User: How does this antibody Fv sit on its target, a helix-turn-helix transcriptional regulator from Comamonas?

Target: MTTEAINPIKLLSAKEVATTIGMSKSWIYDQIKKDKFPKPVRLGPQKTAWKLTDIADWVNTLPKEAAH

Starting design: VH: QVQLVQSGAEVKKPGSSVKVSCKASGGNINNLIISWVRQAPGQGLEWMGWIFLYFDATNYAQKFQGRVIITADESSNTAYMELNSLKSEDTAVYYCAKRGSSSSSSSSSGWHMGFSIWGQGTMVTVSS VL: DIVLTQTPLSLPVSLGDQASISCRSSQSLSLLALFLFLHWYLQKPGQSPKLLIYKASNRFSGVPDRFSGSGSGTDFTLKISRVEAEDLGVYFCSQSGLFLPTTFGAGTKLELK

Here is the predicted structure of the unmutated complex.
């Protein structure tokens, strides 16, 4: 059994995302407004979450966004 | 390839401030995560904080919160670390470092690769 | 903050010996495997630290294959299969995430007997 397997369906709350990347929730939502952070998926009327894989994909684009 | 060159050694009195510069070449500082790490004589490495200009974001180690200010200037391609209210225990070599590949590839920051590029260090001596 | 505990703090060796340095994390790094990684650095006297191993087991460019890293979760190891004179110095483990605070172990001094 591997100890480093990634769960591709794992969903993270805003608090979990904040803890994972090391920034505040308010920073995350500010970056969403600036189109610099992936938007969450909606799970229900009061429930949003991020796919772990969407966060990982976003991380892998940093800081490549500069060149055109 | 990215290189980081720091300002020269400084001697300071307790209670004063120091501002160390870190000039980047071979890459745009706007796209680099520049961290500051210090090392007191004979001691280990101590992370102080980082700046990522792309997000206009900084983060500071709790120990230095309120005393350290990390800034960067894209026009001069230079990062700065200012440490205020200096004490004798702040005597250390101060390093800037960036995460990522040292190669010419600009398609990936390589943030997951640790500190691949370090400045040469700046000795700051605080004595009365 | 994550605390990294290195053992031993001093490791006397003869040239040609195998050396092994341990780094133990206060929190499992496996839970954050996409975002939180362990690295190894060598600092020779009078020099800046140099990256040796990133993401626990990957040798950085130009690092000889006598260096290897392993481990996951809380327990990580750096091995040198045959110590050479240029390998002497202080080894640091470190953990870093994307924007999370970086921490360093206290260091292990590899020195001649």
């Amino acid at each position: 059994m591997t100890t480093e397997a990634i769960n591709p369906i794992k969903l993270l709350s805003a608090k979990e995302v904040a803890t994972t990347i090391g920034m505040s929730k308010s920073w995350i939502y500010d970056q969403i407004k600036k189109d610099k952070f992936p938007k969450p998926v909606r799970l229900g009327p009061q429930k949003t979450a991020w796919k772990l894989t969407d966060i990982a994909d976003w991380v892998n684009t940093l800081p490549k966004e500069a060149a055109h | 390839q990215v290189q980081l060159v720091q300002s020269g050694a400084e001697v300071k009195k307790p209670g004063s401030s120091v501002k160390v510069s870190c000039k980047a070449s071979g890459g745009n500082i706007n796209n680099l995560i520049i961290s500051w790490v210090r090392q007191a004589p004979g001691q280990g490495l101590e992370w102080m904080g980082w700046i990522f200009l792309y997000f206009d974001a900084t983060n500071y180690a709790q120990k230095f919160q309120g005393r350290v200010i990390i800034t960067a200037d894209e026009s001069s391609n230079t990062a700065y670390m200012e440490l205020n209210s200096l004490k004798s225990e702040d005597t250390a070599v101060y390093y800037c470092a960036k995460r990522g590949s040292s190669s010419s590839s600009s398609s990936s920051s390589g943030w997951h690769m640790g500190f691949s590029i370090w400045g040469q260090g700046t000795m700051v001596t605080v004595s009365s | 903050d994550i605390v990294l505990t290195q053992t031993p703090l001093s490791l006397p060796v003869s040239l040609g010996d195998q050396a092994s340095i341990s780094c133990r994390s206060s929190q499992s790094l496996s839970l954050l495997a996409l975002f939180l990684f362990l690295h190894w650095y060598l600092q020779k006297p009078g020099q800046s630290p140099k990256l040796l191993i990133y993401k626990a087991s990957n040798r950085f460019s130009g690092v000889p294959d006598r260096f290897s890293g392993s481990g996951s979760g809380t327990d990580f190891t750096l091995k040198i299969s045959r110590v050479e004179a240029e390998d002497l110095g202080v080894y640091f483990c470190s953990q870093s995430g994307l924007f999370l605070p970086t921490t360093f172990g206290a260091g292990t001094k590899l020195e001649l007997k």

Expert: Heavy-chain Phe55 lies against the target's Trp27, Trp58 and Leu62, and heavy-chain Trp111 against Val59. Light-chain Phe35 covers target helix residues including Leu52 and Ile55, while light-chain Phe99 hydrogen-bonds to Ile21, backbone to backbone. Numbering is sequential along each chain. All structures and binding effects here are computed, not measured.

User: What does heavy-chain F55Y with light-chain L34G/L100R do?

Expert: Phe55 also touches the target's Gln31 and Lys36; Leu34 touches Ile6, Leu52 and Ala56, and Leu100 touches Ile21 and Gly22. The mutant is a better predicted binder and becomes the running best. Tyr55 hydrogen-bonds to the target's Trp58 and Lys36 backbone, Arg100 bonds to the Thr19 backbone, and Gly34 has no steady contact. The new bonds may help, but no swap is isolated.

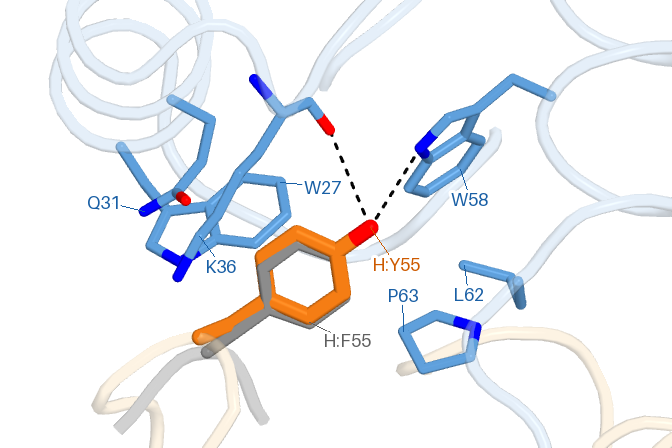
Heavy-chain F55Y near target Trp27, Lys36 and Trp58, with the old side chain gray, the new orange and the target blue. Throughout, dashed lines are the polar contacts of just the one model drawn; a bond that most other predictions lack is treated as absent in the text.

User: And heavy-chain Y55F/S105D/S109D?

Expert: Tyr55 makes those two bonds, while neither CDR-H3 serine has a steady contact. This is predicted to improve binding, and all three swaps carry forward. Phe55 packs on the target's Trp27, Trp58 and Leu62, so the hydroxyl seems dispensable. Neither aspartate holds the target, and the contacts leave the gain unexplained.

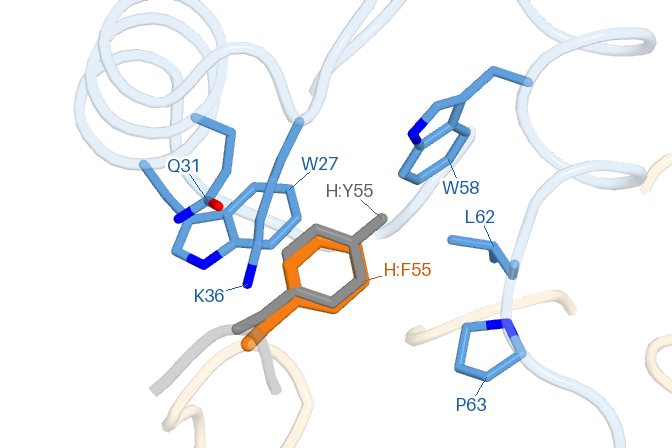
Heavy-chain Y55F beside target Trp27, Trp58 and Leu62.

User: How about heavy-chain W50L/F55W/S107H?

Expert: Trp50 rests on the target's Met23, Phe55 on the Trp27/Trp58 patch, and Ser107 on Lys64. The calculation disfavors this mutant. The pose shifts, Leu50 loses Met23, His107 only grazes Lys64, and Trp55 no longer reaches Trp58. The larger ring may fit poorly, though shrinking position 50 could also matter.

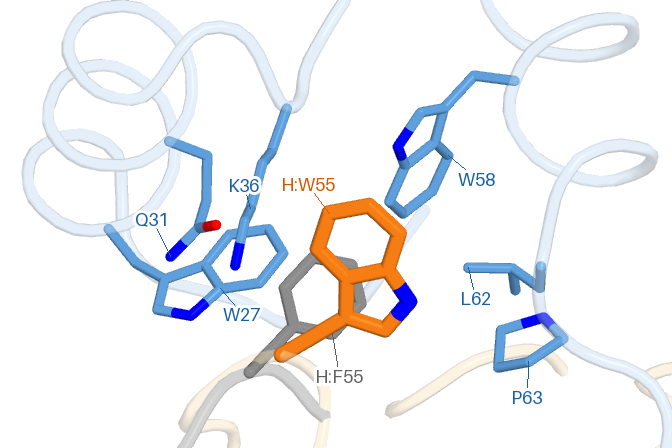
Heavy-chain F55W with target Trp27, Trp58 and Leu62.

User: What about heavy-chain N31D/D109S?

Expert: Asn31 touches the target's Pro63, and Asp109 has no steady partner. The pair is expected to hurt a great deal. Asp31 keeps Pro63 and adds Ala66, while Ser109 stays unengaged, so the contacts do not account for the drop.

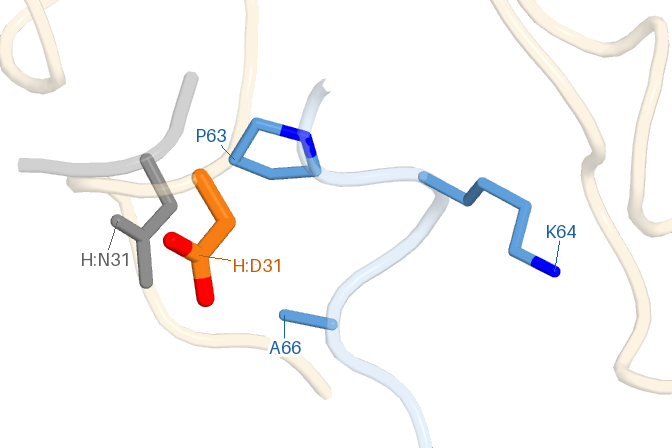
Heavy-chain N31D near target Pro63 and Ala66.

User: Does heavy-chain S102G/S108D change anything?

Expert: These serines just brush the target's Ala66 and Asn60, respectively. Predicted binding is about the same, and the running best stays. Gly102 gains a backbone hydrogen bond to the target's Glu65, while Asp108 has no steady contact. An extra bond to the target's tail need not bring a net gain.

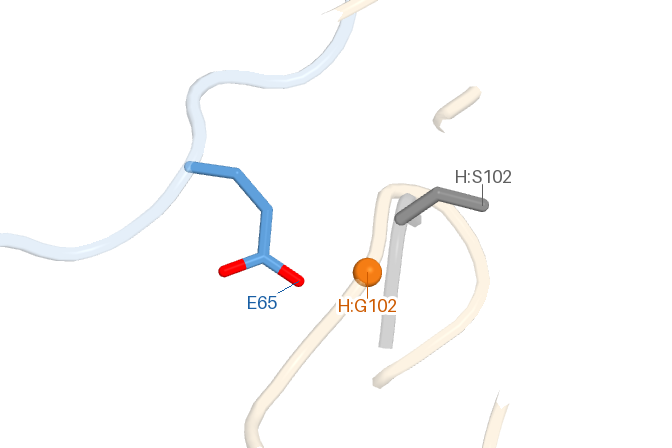
Heavy-chain S102G next to target Glu65.

User: What happens with heavy-chain F55K and light-chain F99E?

Expert: Both phenylalanines touch the target's Trp58, and Phe99 also meets Met23 and the Ile21 backbone. This is a far poorer predicted binder. No reliable pose emerges, so new contacts are unknown. Putting two charges against a largely nonpolar surface is probably costly.

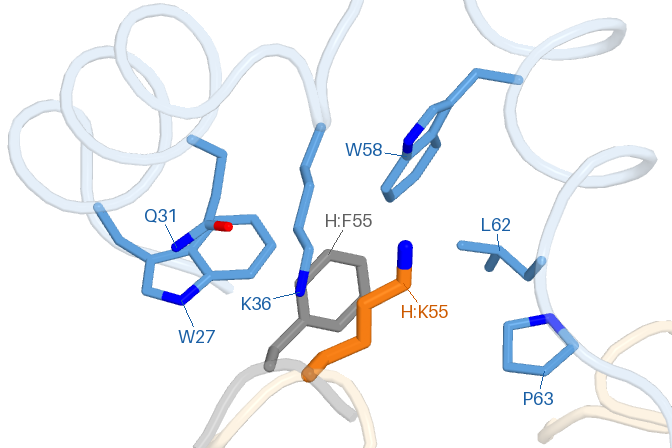
Heavy-chain F55K, laid onto the earlier pose, with target Trp27, Trp58 and Leu62.

User: And heavy-chain N31D/F55L/N59R?

Expert: Asn31 sits on the target's Pro63, Phe55 spans its usual patch, and Asn59 skims Gly22. The swaps are predicted to impair binding sharply. In a shifted pose, Asp31 keeps Pro63 and Arg59 bonds to the Gly22 backbone. Leu55 retains Trp27, Trp58 and Leu62 but loses Gln31 and Lys36. Leucine may be a poor substitute for a flat ring, although it is not tested alone.

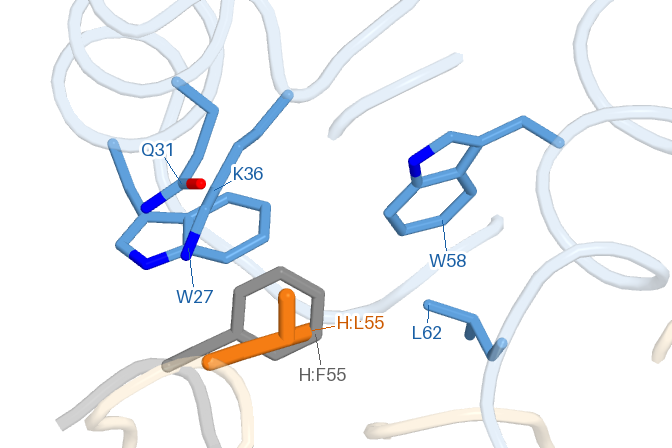
Heavy-chain F55L among target Trp27, Trp58 and Leu62.

User: How does heavy-chain F52H/F55V with light-chain L98Y fare?

Expert: Phe52 covers the target's Pro63, Phe55 the two tryptophans, and Leu98 Ile21 and Val59. The calculation strongly disfavors it, and cannot place the antibody with confidence. Three nonpolar contacts change size or polarity together, which plausibly spoils the fit.

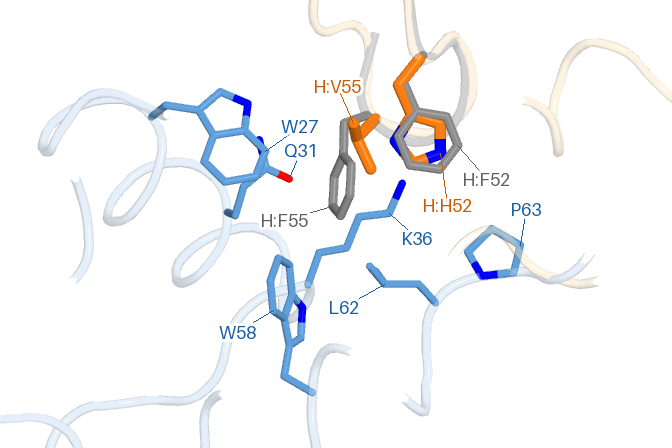
Heavy-chain F55V/F52H, laid onto the earlier pose, near target Trp27, Trp58 and Pro63.

User: What of heavy-chain N31D/I33L?

Expert: Asn31 touches the target's Pro63, and Ile33 has no steady contact. The pair is expected to help and joins the running best. Asp31 keeps Pro63 and Leu33 remains unengaged, but other contacts move. Heavy-chain Phe55 trades the target's Gln31 and Lys36 for Met23, heavy-chain Tyr54 loses its bond to Lys36, heavy-chain Ser108 bonds to Asn60, and light-chain Phe99 packs on Ile21. Leu33 may reshape neighboring loops. Since N31D also appears in two much poorer mutants, its effect seems to depend on, or be outweighed by, the accompanying swaps.

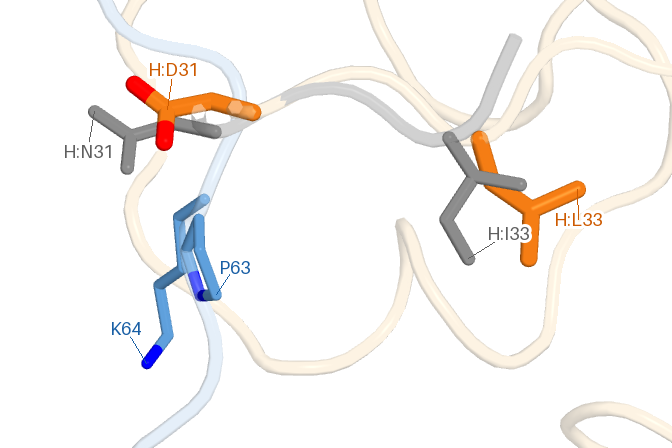
Heavy-chain N31D/I33L with target Pro63 and Lys64.

User: What about heavy-chain S101R with light-chain L98E/F99Y?

Expert: Ser101 makes a backbone hydrogen bond with the target's Glu65. Leu98 and Phe99 share Ile21, with Leu98 also on Val59 and Phe99 on Trp58 and Leu62. This mutant is expected to hurt severely, and its placement is too uncertain to read contacts. Glutamate beside nonpolar side chains is a likely liability, though the other swaps may contribute.

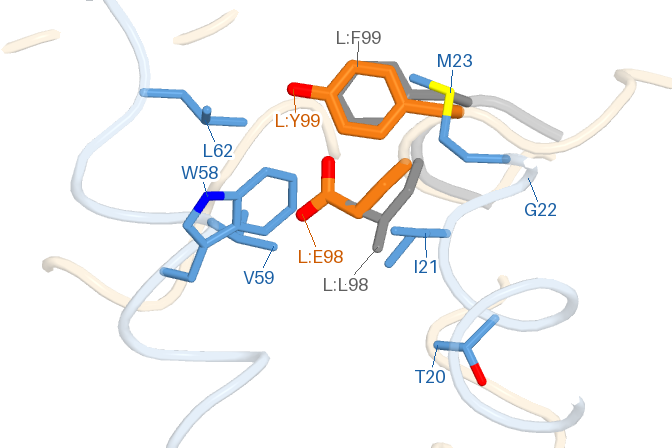
Light-chain F99Y/L98E near target Ile21, Trp58 and Val59.

User: And light-chain G34L/F35L?

Expert: Gly34 hardly reaches the target's Thr20, whereas Phe35 covers Thr20, Leu52, Ile55 and Ala56. The result is a poorer predicted binder. The antibody shifts, with Leu34 touching Ala56 and Leu35 keeping only Thr20. Two leucines apparently cannot replace the broad ring beside a glycine.

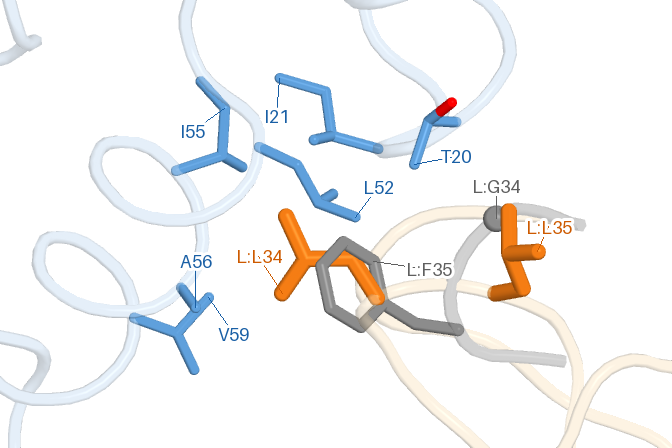
Light-chain F35L/G34L facing target Thr20, Leu52, Ile55 and Ala56.

User: How about heavy-chain G100I with light-chain G97R?

Expert: Gly100 grazes the target's Glu65, and Gly97 grazes Thr20 and Ile21. The calculation disfavors this by a wide margin. The pose moves, and Ile100 finds no steady partner, although Arg97 bonds to the target's Thr19 backbone and packs on Thr20. Either glycine may provide room or a backbone shape that its loop needs.

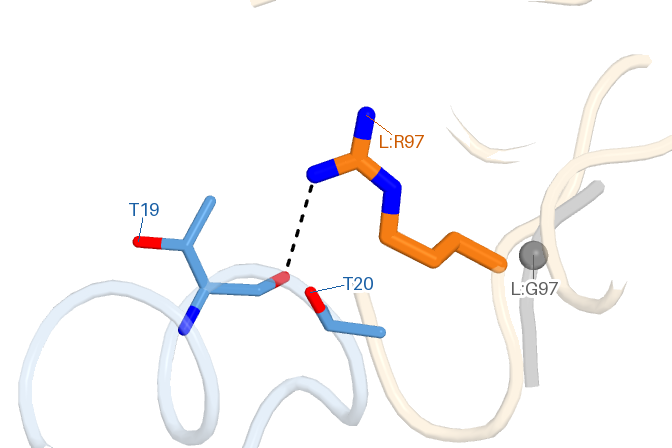
Light-chain G97R beside target Thr19 and Thr20.

User: What does heavy-chain F55Y/K98T with light-chain R100Y do?

Expert: Phe55 touches the target's Met23, Trp27, Trp58 and Leu62. Lys98 forms a salt bridge with Glu65, and Arg100 bonds to the Thr19 backbone and packs on Thr19 and Thr20. The combination is predicted to impair binding greatly. Tyr55 regains its earlier hydrogen bonds, but Thr98 loses Glu65 and Tyr100 touches only Gly22. Tyr55 has appeared in a favored mutant, so the two lost polar anchors are likelier causes.

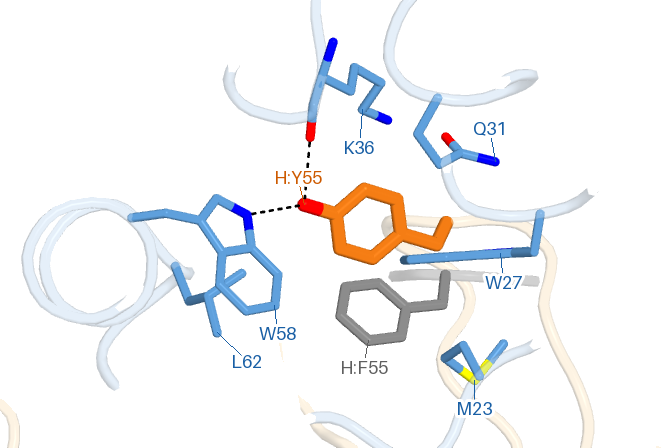
Heavy-chain F55Y with target Trp27, Lys36 and Trp58.

User: And heavy-chain F55M/H112T with light-chain F99K?

Expert: Both phenylalanines contact the target's Trp58 and Leu62, while His112 brushes Val59. This is a much poorer predicted binder, with no dependable pose. Removing both rings and adding a charge probably undermines the hydrophobic center.

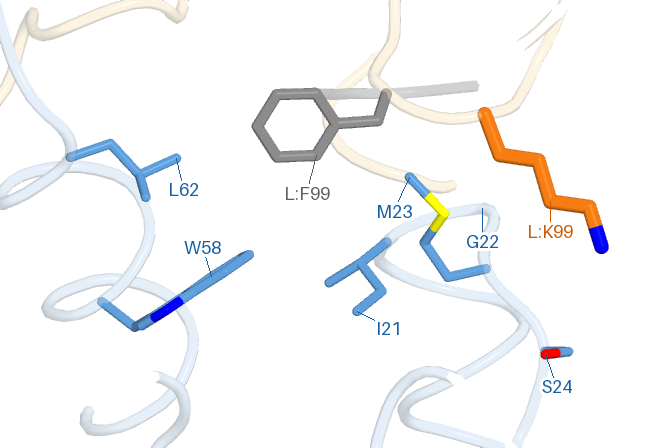
Light-chain F99K near target Ile21, Trp58 and Leu62.

User: What happens with heavy-chain S106E and light-chain R100Y?

Expert: Ser106 skims the target's Lys64, and Arg100 holds Thr19 and Thr20. The pair is expected to hurt. The pose shifts, Glu106 forms no steady contact, and Tyr100 again touches only Gly22. Both R100Y mutants lose the Thr19 bond and fall behind, suggesting that arginine matters, though neither isolates it.

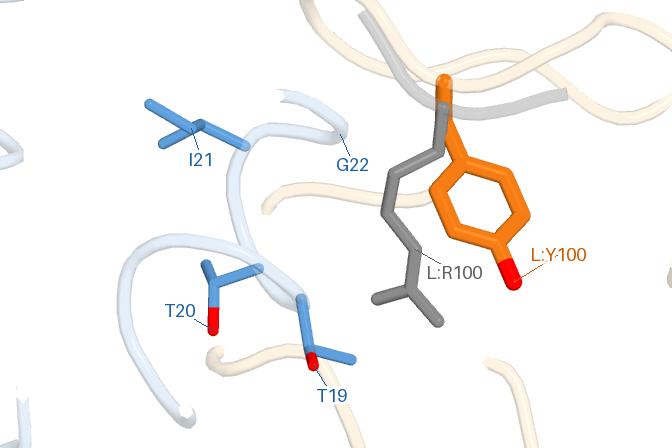
Light-chain R100Y by target Thr19, Thr20 and Gly22.

User: How does heavy-chain F52L with light-chain G34F/F99L fare?

Expert: Phe52 rests on the target's Pro63, Gly34 grazes Thr20, and Phe99 packs on Ile21, Trp58 and Leu62. The calculation weighs heavily against this mutant. In an altered pose, Leu52 of the heavy chain loses Pro63, and Phe34 reaches the target's Glu4 and Ile6. Leu99 keeps the backbone bond to Ile21 but packs on Met23 and Trp27 instead. That bond seems insufficient without the surrounding aromatic packing.

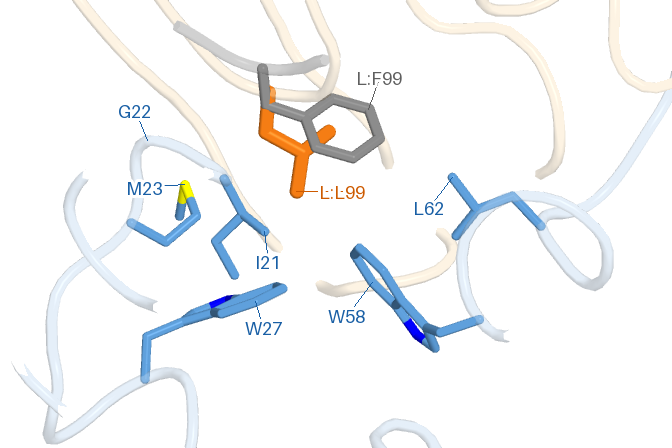
Light-chain F99L with target Ile21, Met23, Trp27 and Trp58.

User: What about heavy-chain F55I/S103I?

Expert: Phe55 touches the target's Met23, Trp27, Trp58 and Leu62, and Ser103 brushes Ala66. These swaps are predicted to impair binding substantially. The antibody repositions, Ile55 keeps only Trp27, and heavy-chain Phe52 leaves Pro63. Ile103 packs along the target's Lys64 to Ala66 and bonds to the Glu65 backbone, but gripping the tail apparently cannot make up for lost central packing.

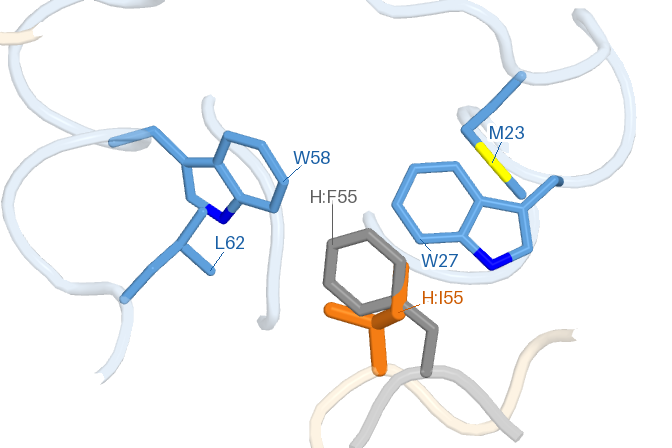
Heavy-chain F55I near target Met23, Trp27, Trp58 and Leu62.

User: And heavy-chain N59K/S108G with light-chain L32Y?

Expert: Asn59 grazes the target's Gly22, Ser108 hydrogen-bonds to Asn60, and Leu32 makes a backbone bond with Lys10. Predicted binding is essentially unchanged, so the running best stands. Lys59 bonds to the target's Gly22 backbone, while Gly108 and Tyr32 lose the old bonds. These peripheral bonds may be minor, or the gain may offset the losses.

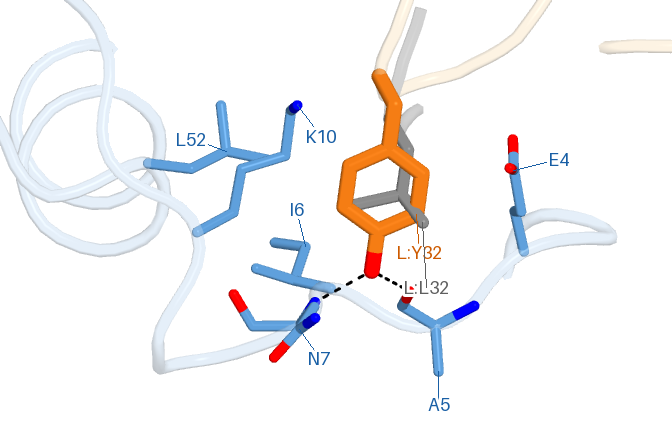
Light-chain L32Y near target Ile6, Lys10 and Leu52.

User: Which design is best overall, and what does this target want?

Expert: The best carries heavy-chain N31D/I33L/S105D/S109D and light-chain L34G/L100R. It is a far better predicted binder than the start, with moderate confidence in its modelled interface.

Final design: VH: QVQLVQSGAEVKKPGSSVKVSCKASGGNINDLLISWVRQAPGQGLEWMGWIFLYFDATNYAQKFQGRVIITADESSNTAYMELNSLKSEDTAVYYCAKRGSSSSDSSSDGWHMGFSIWGQGTMVTVSS VL: DIVLTQTPLSLPVSLGDQASISCRSSQSLSLLAGFLFLHWYLQKPGQSPKLLIYKASNRFSGVPDRFSGSGSGTDFTLKISRVEAEDLGVYFCSQSGLFRPTTFGAGTKLELK

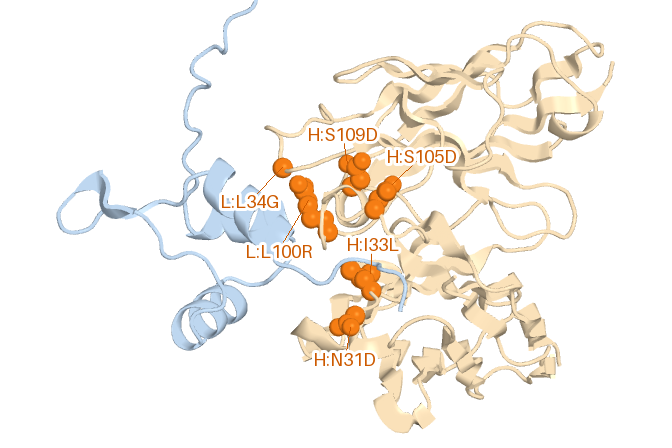
The final complex, with the target pale blue, the binder pale orange and side chains that differ from the start as orange spheres.

The predictions favor a nonpolar, largely aromatic center. That means phenylalanine at heavy-chain 55 and light-chain 99 against the target's Trp58 and Leu62, at light-chain 35 against Leu52, Ile55 and Ala56, and at heavy-chain 52 against Pro63. Heavy-chain Trp50 on the target's Met23, heavy-chain Trp111 on Val59, and light-chain Leu98 on Ile21 complete that surface.

At the rim, they favor light-chain Arg100 bonding to the target's Thr19 backbone and heavy-chain Lys98 pairing with Glu65. Heavy-chain Leu33, Asp105 and Asp109 and light-chain Gly34 accompany gains without clear contact explanations.

They disfavor charges in the center, aliphatic replacements for its rings, tryptophan at heavy-chain 55, and bulk at heavy-chain 100 together with light-chain 97. Because every mutant combines swaps, these preferences are inferences, best supported where a pattern recurs, as with keeping phenylalanine at heavy-chain 55 and light-chain 99.